Designing a nanobody against a Haloferax DUF7344 protein

A histidine, able both to form hydrogen bonds and to pack through its flat ring, sits beside a phenylalanine on a helix of the target, a DUF7344 domain-containing protein from Haloferax. All structures and outcomes here are computed predictions, with no experimental test behind them.

Target sequence: MVAAAPPRLDEAFDALGNVHRRRLLMGLRRRRRARLDAATRDAAGGGGRDRDRLKVELFHVHLPKLADAGFVEWNRRRGSVACGPRFDEIEPLLRFLDEDAGELSAGGCD

Starting nanobody: EVQLVESGGGVVQPGGSLRLSCVASRIIVSDSSMAWYRQTPGNQRDWLATILSNGNLIYADSVKGRFTVSRDNAKNTVYLQMNSLRPEDTALYYCRDVKRDYWGQGTLVTVSS

Numbering runs sequentially along each chain rather than by an antibody scheme. Edits are always in the binder.

Problem: The starting nanobody has no reliably predicted pose. What follows from Y59A in CDR2 and V98N in CDR3?

Solution: The design is far superior by the score and becomes the current lead. The A59 backbone hydrogen-bonds to target R53, while N98 rests on target F59 and hydrogen-bonds to target H60. An amide plausibly suits the histidine's surroundings better than valine, though either edit could drive the gain.

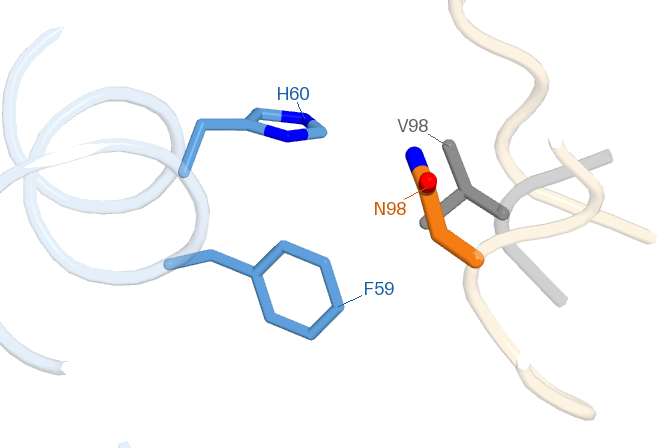
V98N beside target F59 and H60, with the old side chain gray, the new orange and target residues blue. Only one of the repeated predictions is pictured each time, with dashes for its possible hydrogen bonds; some don't hold up in repeat predictions, and the text doesn't count them.

Problem: Binder I58 lies against target D52, R53 and V56, A59 bonds to target R53, and D101 in CDR3 forms a salt bridge with target R76. How do I58F, A59R and D101L fare?

Solution: This design is inferior. F58 and R59 preserve their predecessors' contacts, and L101 packs against target R76. However, binder L52 leaves target D52 and V56, and N98 loses its hydrogen bond, perhaps because the bulkier F58 disturbs the fit.

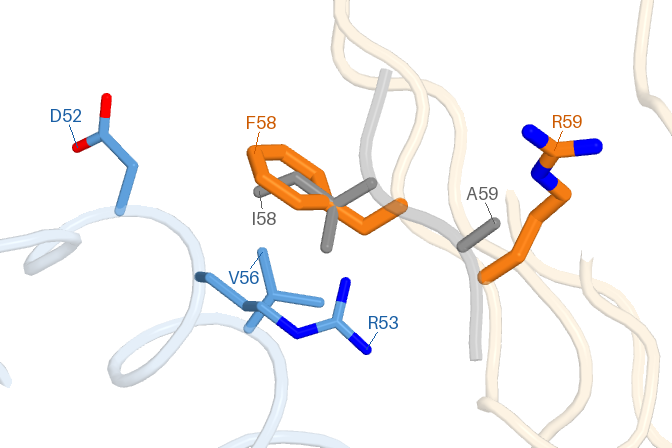
I58F and A59R with target D52, R53 and V56.

Problem: What do I58A, A59Y and N98L do, replacing residues that meet target D52, R53, V56, F59 and H60?

Solution: The result is far inferior, with no dependable pose. Alanine probably removes packing, and leucine cannot hydrogen-bond as asparagine does.

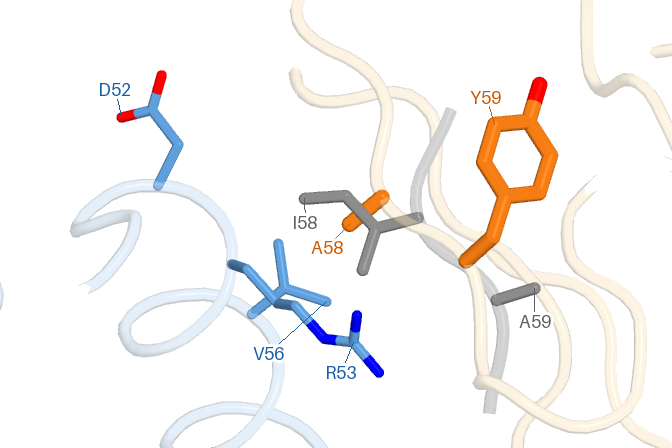
I58A and A59Y near target D52, R53 and V56.

Problem: At those same contacts, what about I58K, A59W and N98F?

Solution: By the score this is far inferior, and the binder's placement is uncertain. A charge beside target V56 or crowding by the new rings could be responsible.

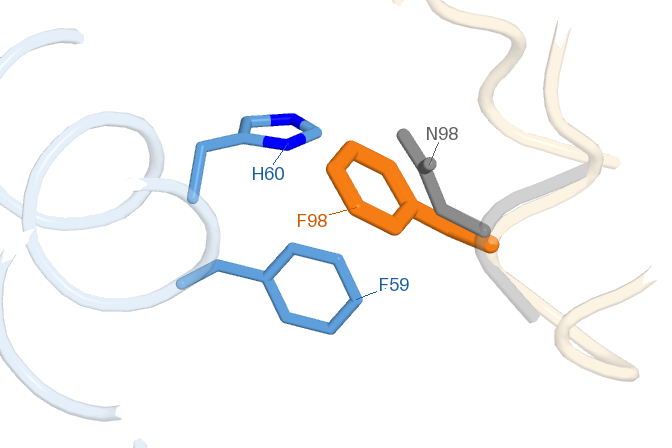
N98F, overlaid on the earlier pose, with target F59 and H60.

Problem: In CDR2, N56 hydrogen-bonds to target D52, and I58 covers target D52, R53 and V56. What comes of N56L with I58T?

Solution: The pair is far inferior and yields no trustworthy pose. The likely costs are a lost hydrogen bond and less nonpolar surface against the helix.

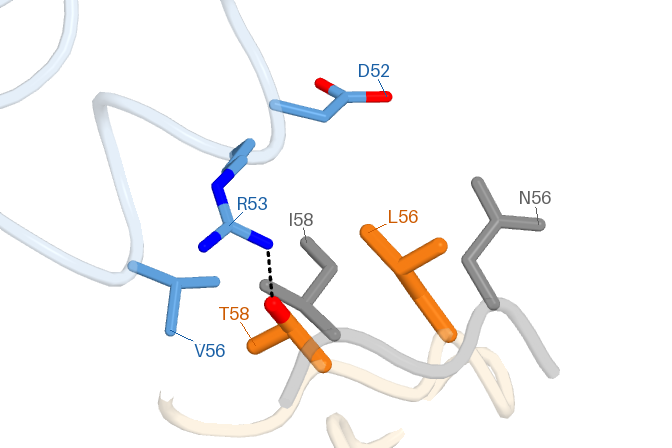
I58T and N56L beside target D52, R53 and V56.

Problem: Binder A59 bonds to target R53. In CDR3, R96 touches target F59 near the like-charged target R76, and K99 has no lasting contact. How do A59F, R96L and K99E compare?

Solution: The score is about level, so the current lead stays. F59 in the binder keeps the backbone bond, L96 grazes target H60 and R76, and E99 remains unengaged. Relief of repulsion may offset lost packing, including that of binder L52 on target V56.

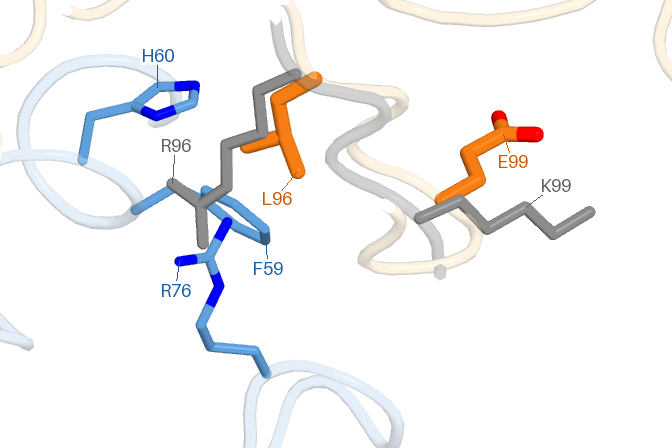
R96L and K99E with target F59, H60 and R76.

Problem: Binder L52 in CDR2 and I58 both contact target D52 and V56. What happens with L52Y and I58S?

Solution: A far inferior design results, lacking a settled pose. Tyrosine may be too large here, or serine too small and polar.

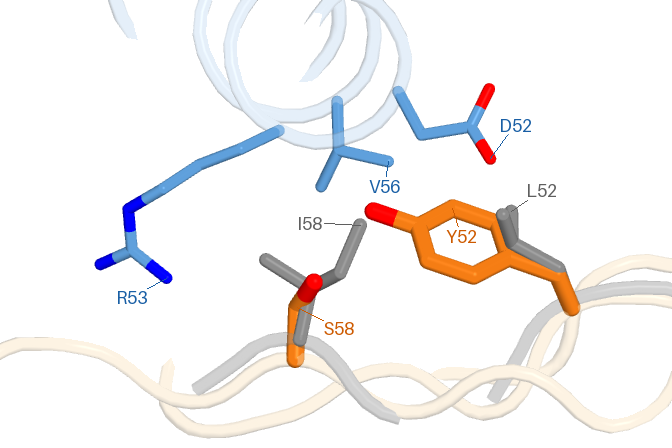
L52Y and I58S, overlaid on the earlier pose, with target D52, R53 and V56.

Problem: Binder A59 bonds to target R53, R96 touches target F59, and D101 pairs with target R76. Where do A59R, R96F and D101L leave the design?

Solution: It is superior by the score, and all three edits carry forward. R59 retains the backbone bond, F96 packs against target H60, and L101 lies along target R76 and R77, although binder L52 leaves target V56. A59R and D101L also appear in the inferior I58F design, so the difference comes from adding F96, keeping I58, or both.

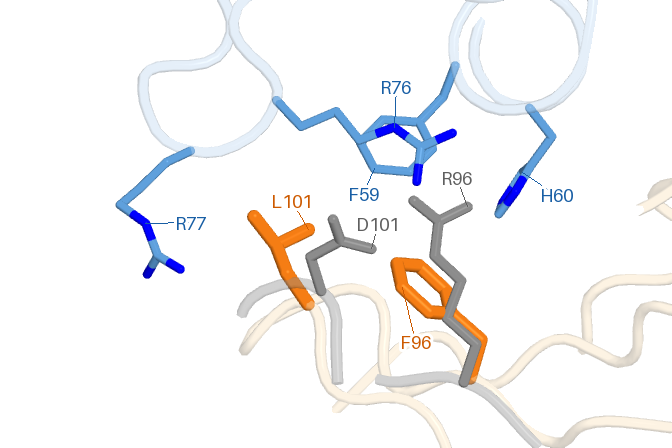
R96F and D101L among target F59, H60, R76 and R77.

Problem: Binder F96 now meets target H60, L101 meets target R76 and R77, and I58 still covers target D52, R53 and V56. What is the effect of I58A, F96R and L101D?

Solution: The design is far inferior and cannot be placed reliably. Since an earlier lead accommodates R96 and D101, suspicion falls on shortening I58.

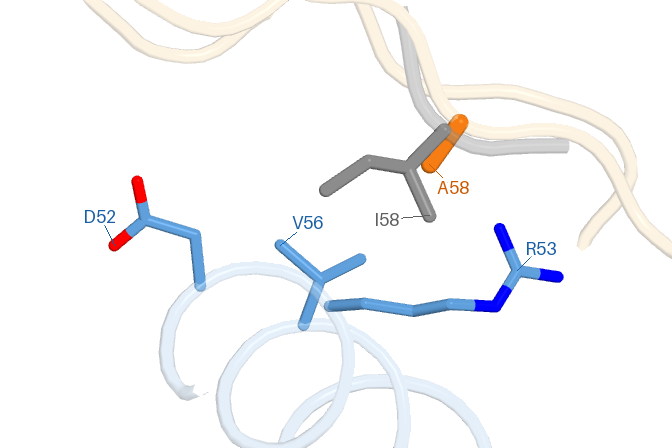
I58A, overlaid on the earlier pose, with target D52, R53 and V56.

Problem: Binder R59 bonds to target R53, while F96 and N98 both engage target H60. How do R59E, F96L and N98Q perform?

Solution: They roughly tie with the current lead and are not kept. E59 holds the backbone bond despite the reversed charge, and Q98 reproduces asparagine's contacts. L96 only brushes target H60, a loss perhaps balanced by a hydrogen bond from binder N56 to target D52.

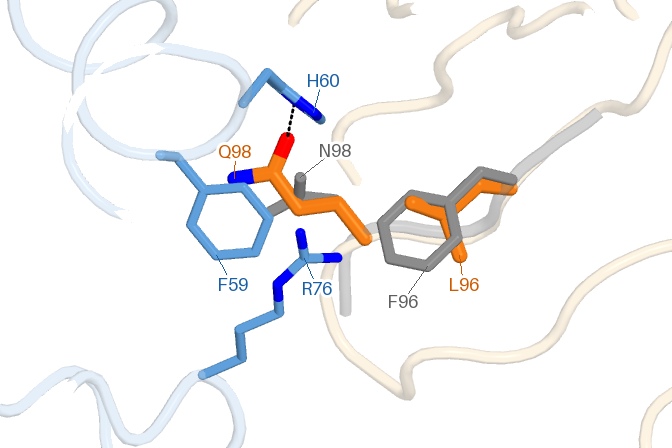
N98Q and F96L near target F59, H60 and R76.

Problem: Binder L52 touches target D52, F96 touches target H60, and N98 contacts target F59 and H60. What do L52F, F96K and N98V bring?

Solution: This combination is far inferior, and no clear pose emerges. Losing the amide, adding a positive charge near target R76 and enlarging residue 52 are all possible causes.

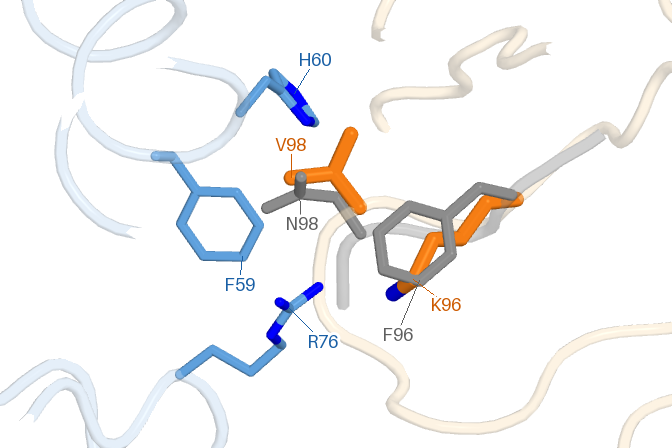
N98V and F96K with target F59, H60 and R76.

Problem: Binder N56 skims target D52, I58 sits on target D52, R53 and V56, and N98 bonds to target H60. What about N56L, I58M and N98S?

Solution: The score is far inferior and the pose unresolved. Serine may be too short to replace the amide, and flexible methionine may pack less snugly than isoleucine.

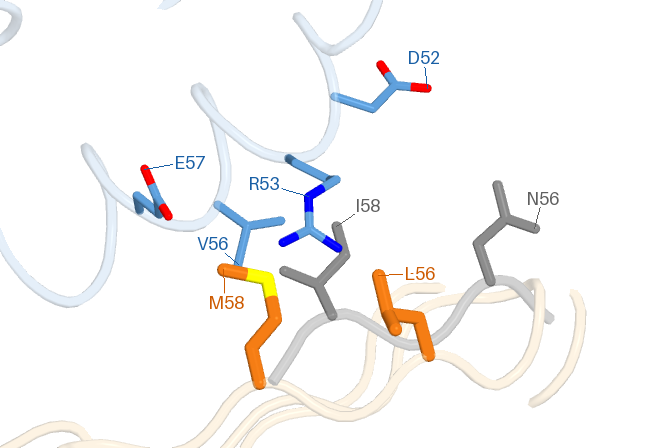
I58M and N56L beside target D52, R53, V56 and E57.

Problem: Binder L52 contacts target D52, N98 contacts target F59 and H60, and R100 in CDR3 grazes target R77. How do L52V, N98Q and R100K fare?

Solution: Superior by the score, this design becomes the current lead. V52 lightly touches target V56, K100 grazes target R77, and Q98 packs against target F59 without the bond to H60. Binder N56 gains a hydrogen bond to target D52, which may help, but the contacts do not fully explain the gain.

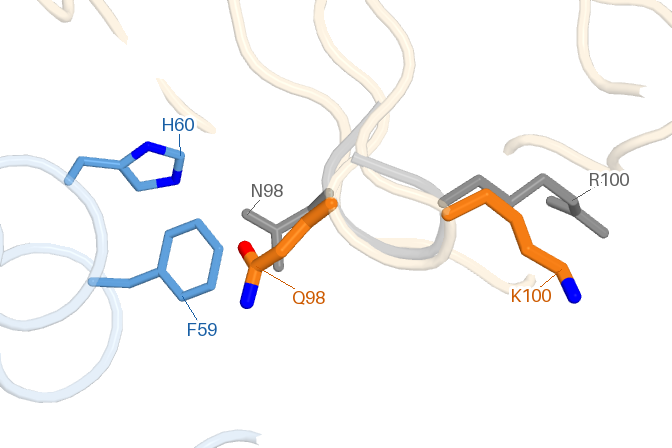
N98Q and R100K with target F59 and H60.

Problem: Binder Q98 rests on target F59, and L101 on target R76 and R77. What follows from Q98I and L101W?

Solution: The design is far inferior. I98 packs against target F59 and H60, and W101 against both arginines, but binder N56 loses its hydrogen bond and F96 leaves target H60. The new side chains may fit at their neighbours' expense.

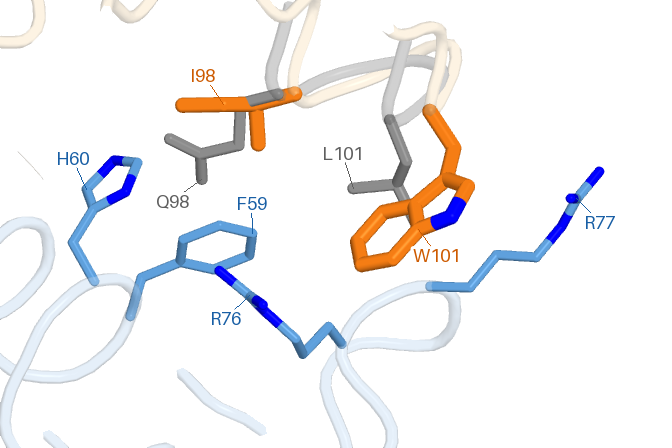
L101W and Q98I among target F59, H60, R76 and R77.

Problem: A35 in CDR1 just reaches target H60, binder R59 brushes target R53, and Q98 meets target F59. What results from A35E, R59D and Q98L?

Solution: These edits prove far inferior. E35 packs and hydrogen-bonds with target H60, L98 contacts target V56 and F59, and D59 has no stable partner. The pose shifts, bringing binder V52 and S53 to target D52. Framework Y37 loses its bond to target H60, and framework W47 leaves target V56 and V61, losses that probably outweigh the gains.

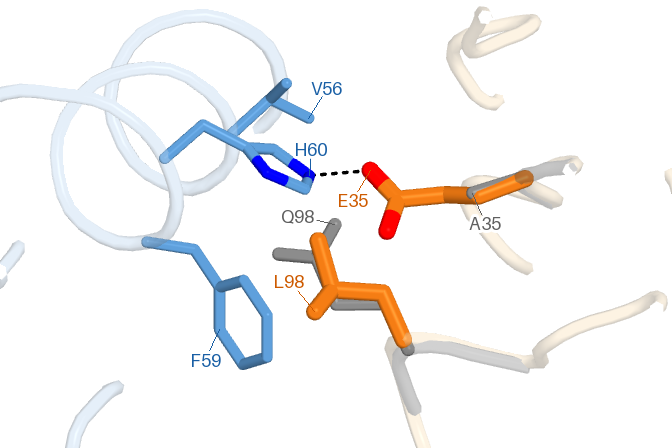
Q98L and A35E with target V56, F59 and H60, the old binder overlaid on the new pose.

Problem: Binder A35 grazes target H60. In CDR2, T50 touches target V56 and bonds to target H60, while N54 bonds to target D52. How do A35Y, T50L and N54H compare?

Solution: The outcome is far inferior, without a credible pose. Leucine removes a hydroxyl partner for target H60, tyrosine may crowd it, and H54 may not reproduce asparagine's bond.

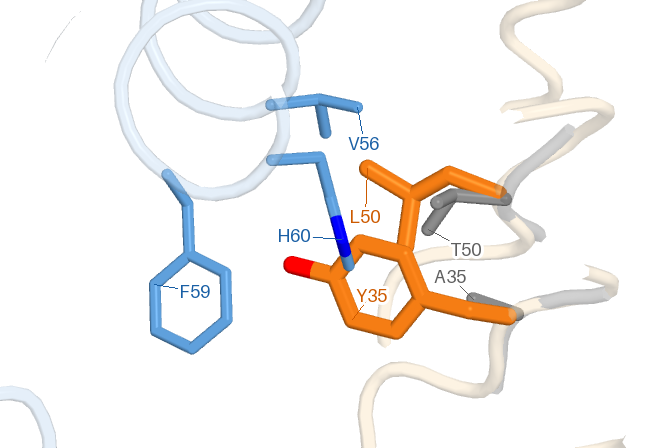
T50L and A35Y, overlaid on the earlier pose, with target V56, F59 and H60.

The best design overall carries L52V, Y59R, R96F, V98Q, R100K and D101L. It is far superior to the start by the score, with a confidently predicted interface.

Final nanobody: EVQLVESGGGVVQPGGSLRLSCVASRIIVSDSSMAWYRQTPGNQRDWLATIVSNGNLIRADSVKGRFTVSRDNAKNTVYLQMNSLRPEDTALYYCFDQKKLYWGQGTLVTVSS

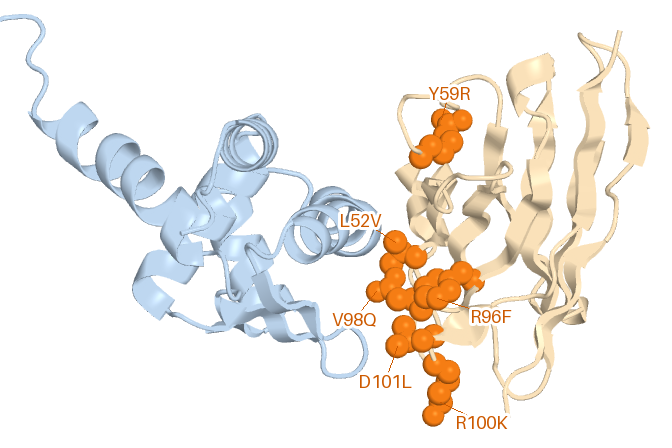
The final complex, target pale blue and binder pale orange, with side chains that differ from the start as orange spheres.

The predictions favor surrounding target H60 with hydrogen-bond partners, binder Y37 and T50, and with rings, binder W47 and F96. W47 also covers target V56, E57 and V61. In CDR2, they favor asparagines at 54 and 56 for target D52, and isoleucine at 58 against target R53 and V56. In CDR3, they favor an amide at 98 beside target F59, and leucine at 101, alongside F96, against target R76 and R77. Binder position 59 tolerates varied side chains, probably because its contact uses the backbone.

The changes to avoid are replacing I58, putting a hydrophobic residue or serine at 98, and enlarging A35. Each appears only alongside other edits, so these cautions are inferences from the predicted pattern.